Mutations in a minibinder directed at a DivIVA domain-containing protein

The target was a DivIVA domain-containing protein from Catellatospora.

Target sequence: MSPDFTVVLRGFDREEVDSLLAEFAEGRLSAEELTRVDLTVVLRGYDRVQVLEHLALLAATATAEPLAASRQQSFATVPFFAKGYDRAQVDALVARVAPVLAGGGGITADELERAAVDLARGGYDREQVDGWRAAVVRELRGRG

Starting binder sequence: SEEEKQLERQRDIFGKFVQSAVEFILKGSPKAYANVNKYIDQMGQAKRPSKTILRSMKRILKLNPKFEKLAKKVEKLLAQ

Predicted complex (target, then binder):
């Protein structure tokens, strides 16, 4: 899980780096919080260049994934002989989420995660809607 | 020693570069972009810029295609 950082004479405190990475991996830190961490330089710590480069990689990866999924505004429909999510109910959820993603108030992450959506013939692809919902929930919880 | 002081200054510049680069990746701020460019210039003004730091700067800049121009700037510094 953690990369193998080189230990050098003057580097970042190993416990601080290990704790930071563990908190991020467990979803307790956002990519934005990674940029604001103030790590202590100590004797026999992790190489500062290696640590900083790794943090940049993590922030870049986290930003690309949540933004793309949470901004999906169209979903494939299934054939009429199959069941997907009720299109009107999904459209209503998307409409409730849009102002919140723009920084306004409205539906909470918990409300969105637990929102019931009925199945209907010719509805939206369930995997696409589930992916969108998970991405929005993750983004709303990351705003703290 | 003078060599240690130079390298420590370069590590300082690199830390600020990373902070600004990540801010641009997350927020797209023109000020963050300008700061990234500024710190590349400061690395280029060093008497002996660390090749290790310059290579790390290049790898970070390649994480976002909007940094293409700046990545080429660092590549020119590496070629010196």
């Amino acid at each position: 899980m953690s990369p193998d950082f080189t230990v050098v004479l003057r580097g970042f405190d190993r416990e601080e780096v290990d704790s930071l990475l563990a908190e991020f991996a467990e979803g307790r830190l956002s990519a934005e919080e990674l940029t604001r961490v103030d790590l202590t330089v100590v004797l026999r710590g992790y190489d500062r260049v290696q640590v900083l480069e790794h943090l940049a990689l993590l922030a870049a990866t986290a930003t690309a994934e949540p933004l793309a999924a949470s901004r999906q505004q169209s979903f494939a429909t299934v054939p009429f002989f199959a069941k997907g999510y009720d299109r009107a109910q999904v459209d209503a959820l998307v409409a409730r989420v849009a102002p919140v993603l723009a920084g306004g108030g409205g539906i909470t992450a918990d409300e969105l995660e637990r929102a019931a959506v009925d199945l209907a013939r010719g509805g939206y692809d369930r995997e696409q809607v589930d992916g969108w919902r998970a991405a929005v929930v993750r983004e709303l919880r990351g705003r703290g | 020693s003078e060599e240690e002081k130079q390298l420590e200054r370069q590590r300082d510049i690199f830390g600020k570069f990373v902070q600004s680069a990540v801010e641009f990746i997350l927020k797209g701020s023109p000020k963050a972009y300008a700061n990234v460019n500024k710190y590349i210039d400061q690395m280029g003004q060093a008497k002996r810029p660390s090749k290790t730091i310059l290579r790390s700067m290049k790898r970070i800049l390649k994480l976002n295609p909007k940094f293409e121009k700046l990545a080429k700037k660092v590549e020119k510094l590496l070629a010196q």

All structures and effects on binding described here were computed rather than measured.

Trial 1. The mutation Arg9Lys exchanged one basic residue for another in helix 1 of the binder, where the arginine had no persistent contact with the target. The variant ranked about level with the starting design, which remained the baseline. The lysine likewise found no steady partner. Elsewhere, binder Gln19 lost its hydrogen bond to the backbone of target Thr35, at no evident cost.

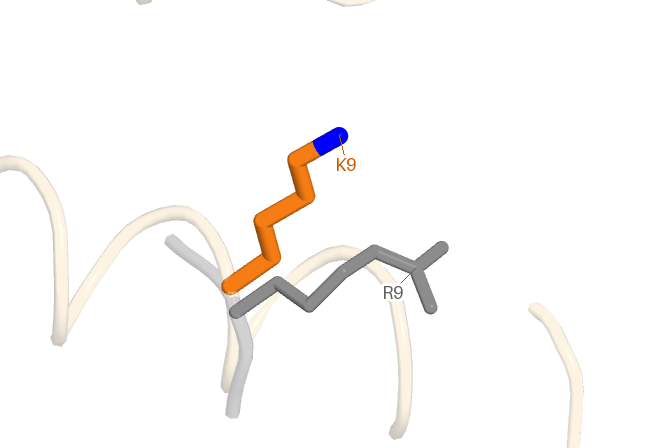
Close-up of Arg9Lys, with the old side chain in gray and the new one in orange; target residues, blue where shown, are here too distant to be drawn. Each close-up shows one of several predicted models, with close polar atoms joined by dashes; the description keeps to bonds found in a majority of the models.

Trial 2. In helix 3, binder Ile60 rested against target Glu53 and Ala56, and Ile60Trp put an indole ring in its place. Predicted binding was far weaker than for the baseline, and the isoleucine was kept. The binder could not be placed on the target with confidence, so no new contacts could be assigned. The space beside the small target alanine was probably too tight for so large a ring.

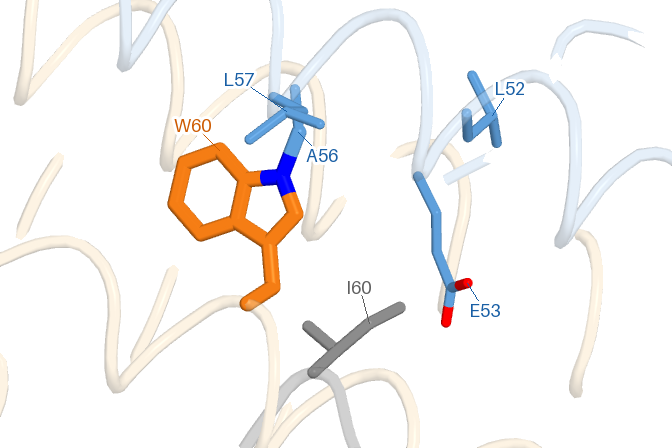
The Ile60Trp site, shown with target Leu52, Glu53, Ala56 and Leu57.

Trial 3. Glu8Ala shortened a binder side chain in helix 1 that formed salt bridges with target Arg10 and Arg48. This design scored below the baseline and was set aside. The alanine made no lasting contact with the target, which suggested that pairing a carboxylate with this basic patch had helped to hold the modelled complex together.

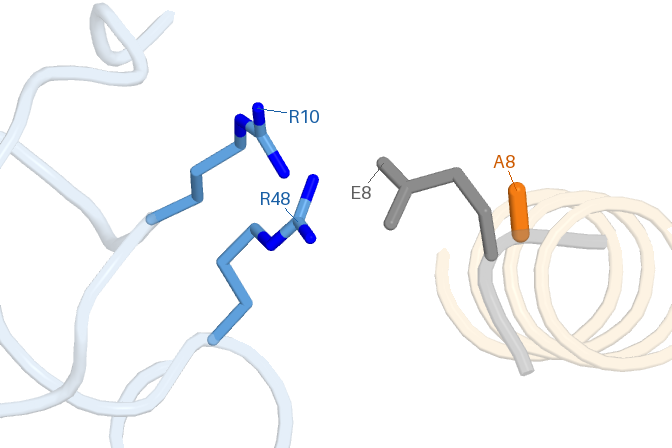
Glu8Ala, shown with target Arg10 and Arg48.

Trial 4. Glu8Arg reversed the charge of the same binder residue, the salt-bridge partner of target Arg10 and Arg48. The reversal was computed to be unfavorable and was not retained. The new arginine lay near the positive charge of target Arg10, and the hydrogen bond from binder Gln19 to the backbone of target Thr35 disappeared. Repulsion may have contributed, but the loss of the salt bridges, shared with the alanine variant, was the simplest explanation.

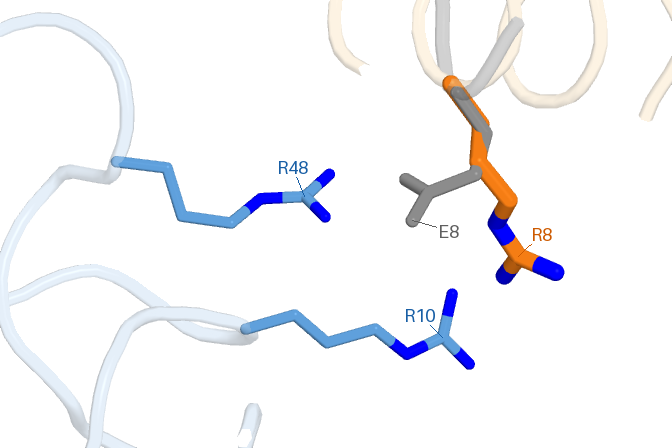
Close-up of Glu8Arg with Arg10 and Arg48 of the target.

Trial 5. Binder Arg59, in helix 3, lay against target Glu53 and formed a salt bridge with it; Arg59Glu made this position acidic. The variant ranked worse, leaving the baseline in place. The new glutamate only grazed target Glu53. Neighboring carboxylates tend to repel each other, which could explain why the close packing was lost along with the salt bridge.

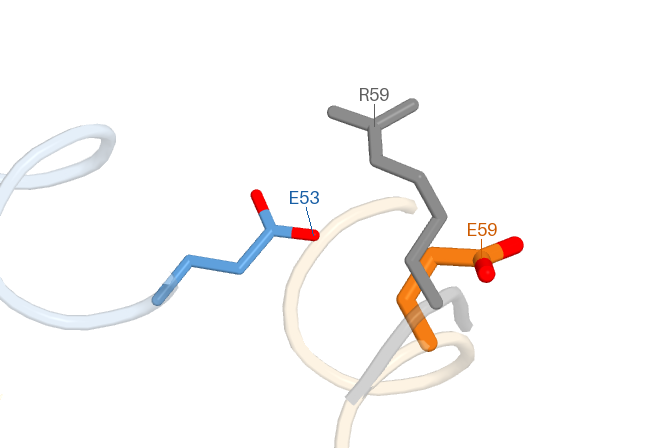
Arg59Glu, shown with target Glu53.

Trial 6. Ser56Glu replaced a small polar residue in binder helix 3 that was hydrogen-bonded to target Glu53. The design scored far below the baseline and was dropped. No reliable arrangement of the complex emerged, so the cause could only be inferred. Glutamate lacks the donor hydroxyl of serine, takes up more room and would bring a negative charge toward target Glu53, and this trial could not separate those effects.

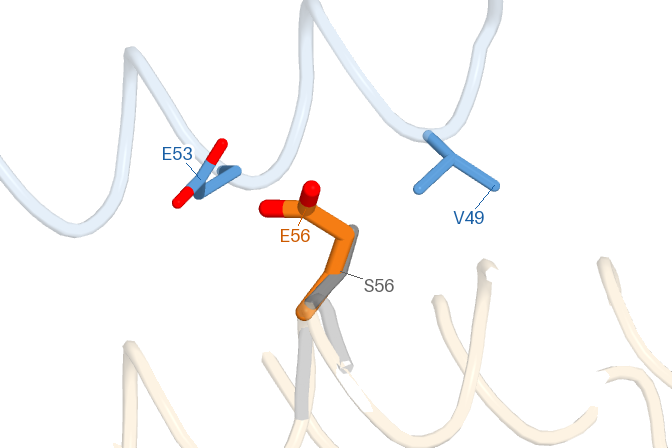
The Ser56Glu site with target Val49 and Glu53.

Trial 7. Leu26Tyr introduced an aromatic ring into binder helix 1, where the leucine touched target Ala31, Glu32 and Thr63. Predicted binding was essentially unchanged, and the baseline kept its leucine. The tyrosine held the same neighbors and added a hydrogen bond to target Thr63. In addition, binder Asp12 gained a salt bridge with target Arg48, binder Ile25 met target Thr63, and the charge of binder Arg11 no longer lay close to target Arg48. The contacts did not explain why these apparent gains brought no advantage.

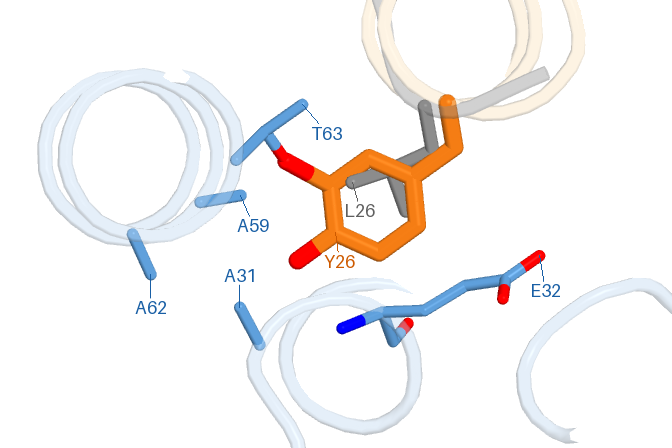
Leu26Tyr, with the old binder superimposed on the new pose and target Ala31, Glu32, Ala59, Ala62 and Thr63 drawn.

Trial 8. Binder Leu63, in helix 3, covered a nonpolar patch formed by target Leu57 and Ala60, and Leu63Phe enlarged this side chain. The mutation was computed to be roughly neutral and was not carried forward. The phenylalanine covered the same patch and also reached target Ala56. The site seemed to have room for a ring, although leucine apparently served just as well.

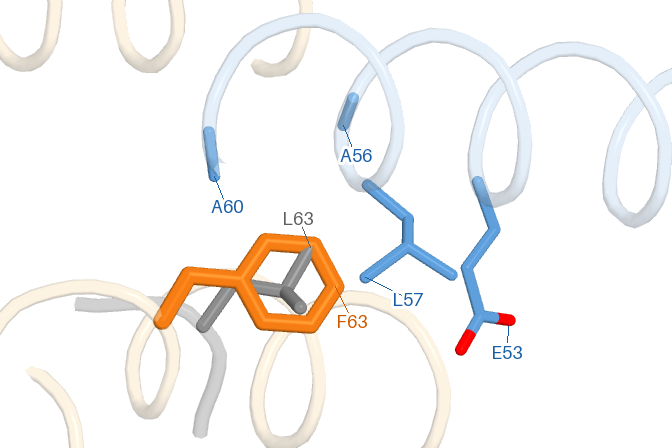
Leu63Phe, shown with target Glu53, Ala56, Leu57 and Ala60.

Trial 9. Arg59Tyr put an uncharged aromatic residue in place of the binder arginine that both leaned on target Glu53 and paired with its charge. The variant scored on a par with the baseline, which was retained. The tyrosine still lay against target Glu53, without a salt bridge, while binder Arg11 lost its packing against target Arg48 and binder Gln19 its hydrogen bond to the backbone of target Thr35. Taken with Arg59Glu, this suggested that position 59 could do without a positive charge, provided its side chain could sit against the target glutamate without repelling it.

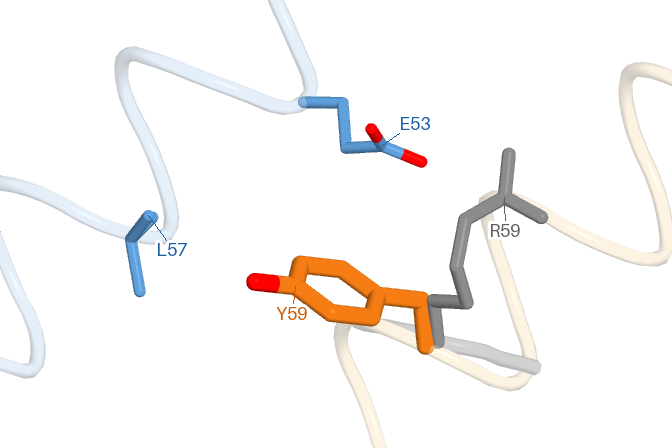
Close-up of Arg59Tyr with target Glu53 and Leu57.

Trial 10. Ile60Val trimmed one carbon from the binder side chain seated against target Glu53 and Ala56. It was expected neither to help nor to hurt, so the baseline stood. Valine preserved the contacts of isoleucine, consistent with a site that suited a compact, branched aliphatic residue.

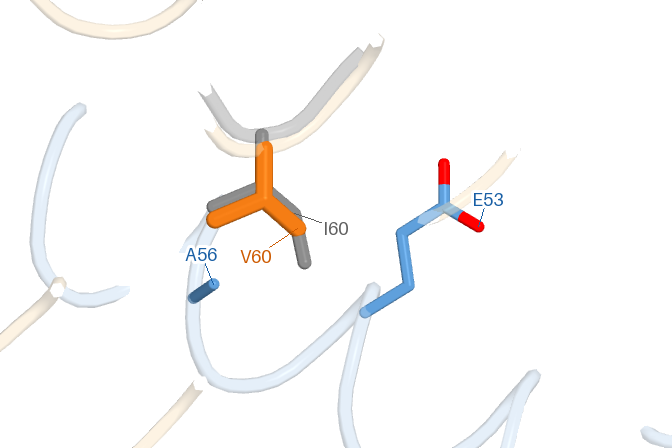
Ile60Val with target Glu53 and Ala56, the old binder overlaid on the new pose.

Trial 11. Arg11Tyr altered a residue in binder helix 1 that pressed against target Arg48, placing like charges close together. Predicted binding was stronger, and this variant became the baseline. The tyrosine kept the contact with target Arg48 and extended it to target Val49. The gain plausibly came from relieving the repulsion while supplying a broad ring, which can lie against both an arginine and a nonpolar side chain.

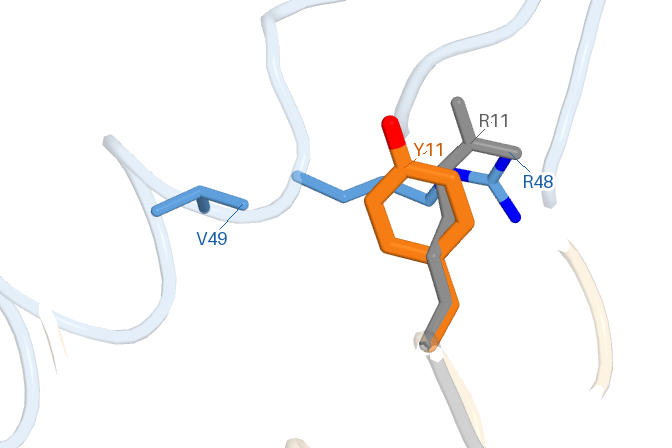
Arg11Tyr with target Arg48 and Val49, the old binder superimposed on the new pose.

Trial 12. On the baseline now carrying Tyr11, Arg55Lys changed a residue of binder helix 3 that had no stable partner on the target. The ranking hardly moved, and the mutation was not adopted. The lysine also made no sustained contact, so a substitution that preserved the charge presumably had little to disturb.

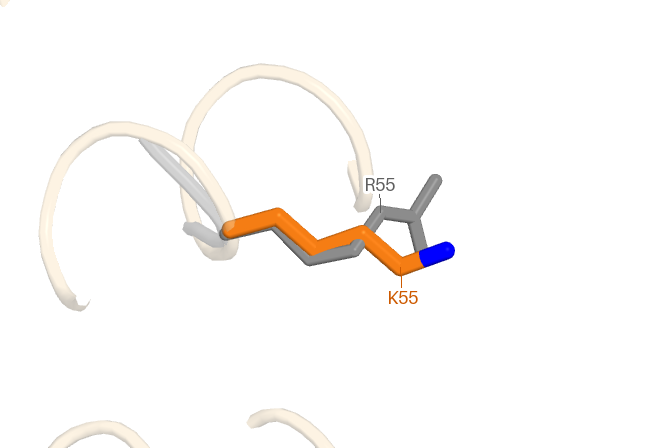
Close-up of Arg55Lys, with no target residue near enough to be drawn.

Trial 13. Glu8Leu placed a hydrophobic side chain where the binder glutamate paired with target Arg10 and Arg48. The mutation was computed to be highly unfavorable and was discarded. The leucine only brushed target Arg48 and could form no salt bridge. Together with the alanine and arginine variants, this pointed to a need for negative charge at position 8, although the contacts did not show why the penalty was so large here.

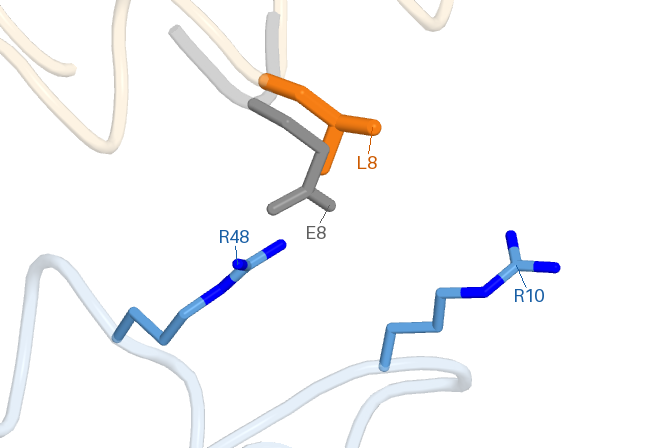
The Glu8Leu site with target Arg10 and Arg48.

Trial 14. Leu63Phe was tried again, now in the Tyr11 baseline, where binder Leu63 touched target Ala56 as well as Leu57 and Ala60. The variant scored about the same, and leucine stayed. The ring met the same target residues, supporting the view that either hydrophobic side chain covered this patch adequately.

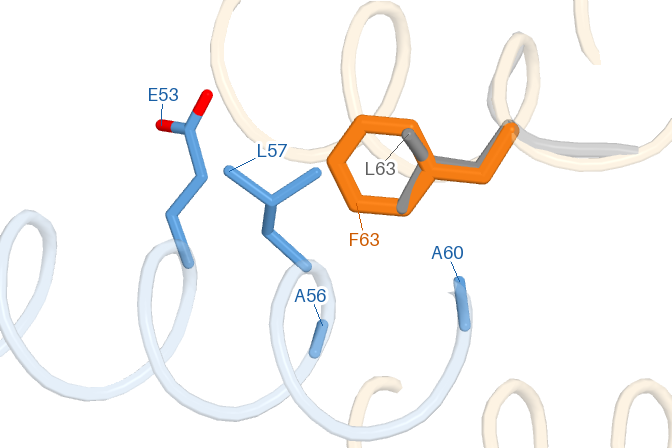
Close-up of Leu63Phe with Glu53, Ala56, Leu57 and Ala60 of the target.

Trial 15. Ile60Tyr substituted a phenolic ring for the binder isoleucine that contacted target Glu53 and Ala56. The design ranked far worse than the baseline and went no further. The tyrosine retained only target Ala56, while binder Arg59 ceased to pack against target Glu53 and binder Leu63 lost target Ala56. New contacts from binder Val18 to target Ala56 and from binder Ile53 to target Val49 did not compensate. As was suspected for tryptophan, a bulky ring probably upset the seating of helix 3.

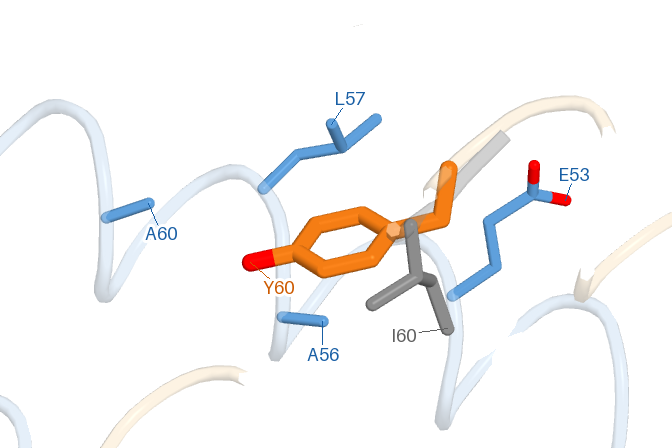
Ile60Tyr, shown with target Glu53, Ala56, Leu57 and Ala60.

Trial 16. Tyr11Asp exchanged the binder ring lying against target Arg48 and Val49 for a short acidic side chain. The change was expected to hurt binding, and tyrosine was kept. The aspartate touched target Arg48 and formed a salt bridge with it, but did not reach target Val49. Binder Asp12 also paired with target Arg48, and binder Lys27 was no longer near the like charge of target Arg36. Since the charge pairing looked better, the result implied that the ring and its contact with target Val49 were worth more at this position.

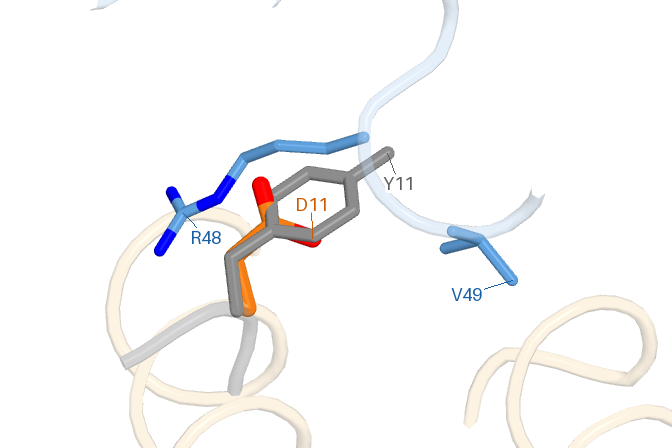
The Tyr11Asp site with target Arg48 and Val49.

Trial 17. Gly15Lys added a long basic side chain to binder helix 1, where the glycine had made only glancing contact with target Leu52. The variant scored above the baseline and replaced it, so that Lys15 was carried forward with Tyr11. The lysine formed a salt bridge with Asp38, in a target loop. Farther along the helix, binder Gln19 settled against target Thr35 and binder Glu23 paired with target Arg36. Binder Lys27 no longer lay close to that arginine, and binder Leu63 lost its contact with target Ala56. Reaching the target aspartate was the likeliest source of the gain, though the neighboring adjustments and the greater helix propensity of lysine may have contributed.

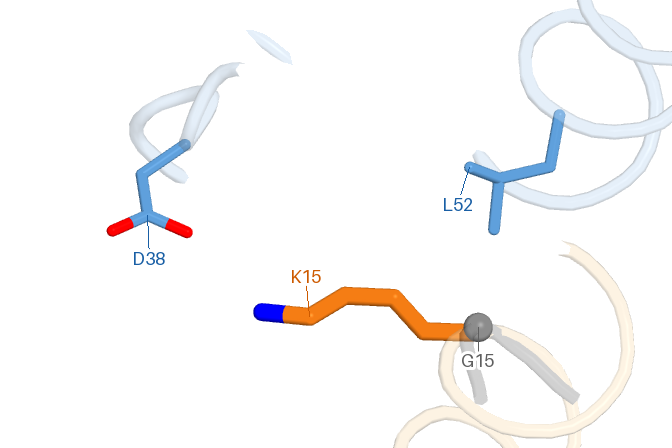
Gly15Lys, shown with target Asp38 and Leu52.

Trial 18. Gln6Asp introduced a negative charge near the start of binder helix 1, where the glutamine had no consistent contact with the target. Predicted binding stayed about the same, and the baseline was unchanged. The aspartate did not engage the target either, which probably explained the lack of effect.

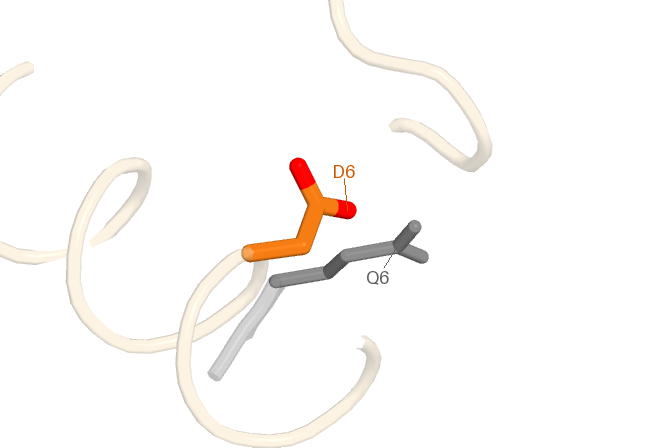
Close-up of Gln6Asp, with no target residue close enough to appear.

The best design overall was Arg11Tyr+Gly15Lys, which ranked far better than the starting binder and had a confidently predicted interface.

Final binder sequence: SEEEKQLERQYDIFKKFVQSAVEFILKGSPKAYANVNKYIDQMGQAKRPSKTILRSMKRILKLNPKFEKLAKKVEKLLAQ

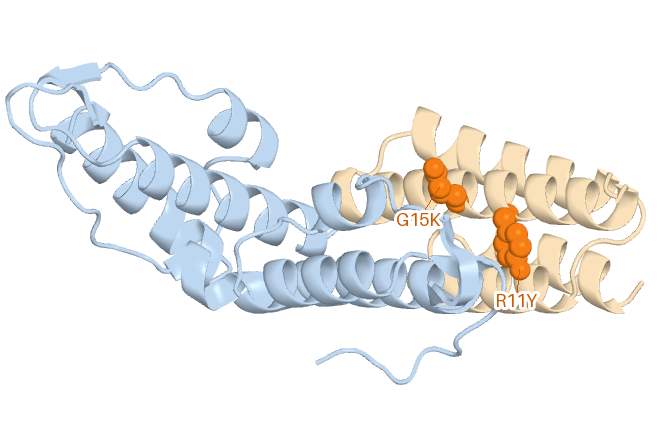
The whole final complex, with the target in pale blue, the binder in pale orange and the side chains changed by Arg11Tyr+Gly15Lys as orange spheres.

Along binder helix 1, the predictions favored an acidic residue at position 8 facing target Arg10 and Arg48, a tyrosine ring at position 11 against target Arg48 and Val49, and a long basic residue at position 15 reaching target Asp38. In the final model, this helix also laid the nonpolar Phe14, Val18, Val22, Ile25 and Leu26 against helical parts of the target. Binder Gln19 bonded to the backbone of target Thr35, and binder Glu23 and Lys27 paired with target Arg36 and Glu32, respectively. Of these supporting residues only Leu26 was mutated, and it tolerated tyrosine; the importance of the others remained untested.

Along binder helix 3, the predictions favored keeping the small hydrogen-bonding serine at position 56 beside target Glu53, and a compact isoleucine or valine at position 60 against target Glu53 and Ala56. Position 59 accepted arginine or tyrosine, and position 63 leucine or phenylalanine. The changes computed to weaken binding, and so to be avoided, were removing the acid at position 8, using arginine or aspartate instead of tyrosine at 11, placing glutamate at 56 or 59, and introducing a large aromatic ring at 60. The mutations tried at positions 6, 9 and 55, which had no steady contact with the target, made no appreciable difference to the predictions.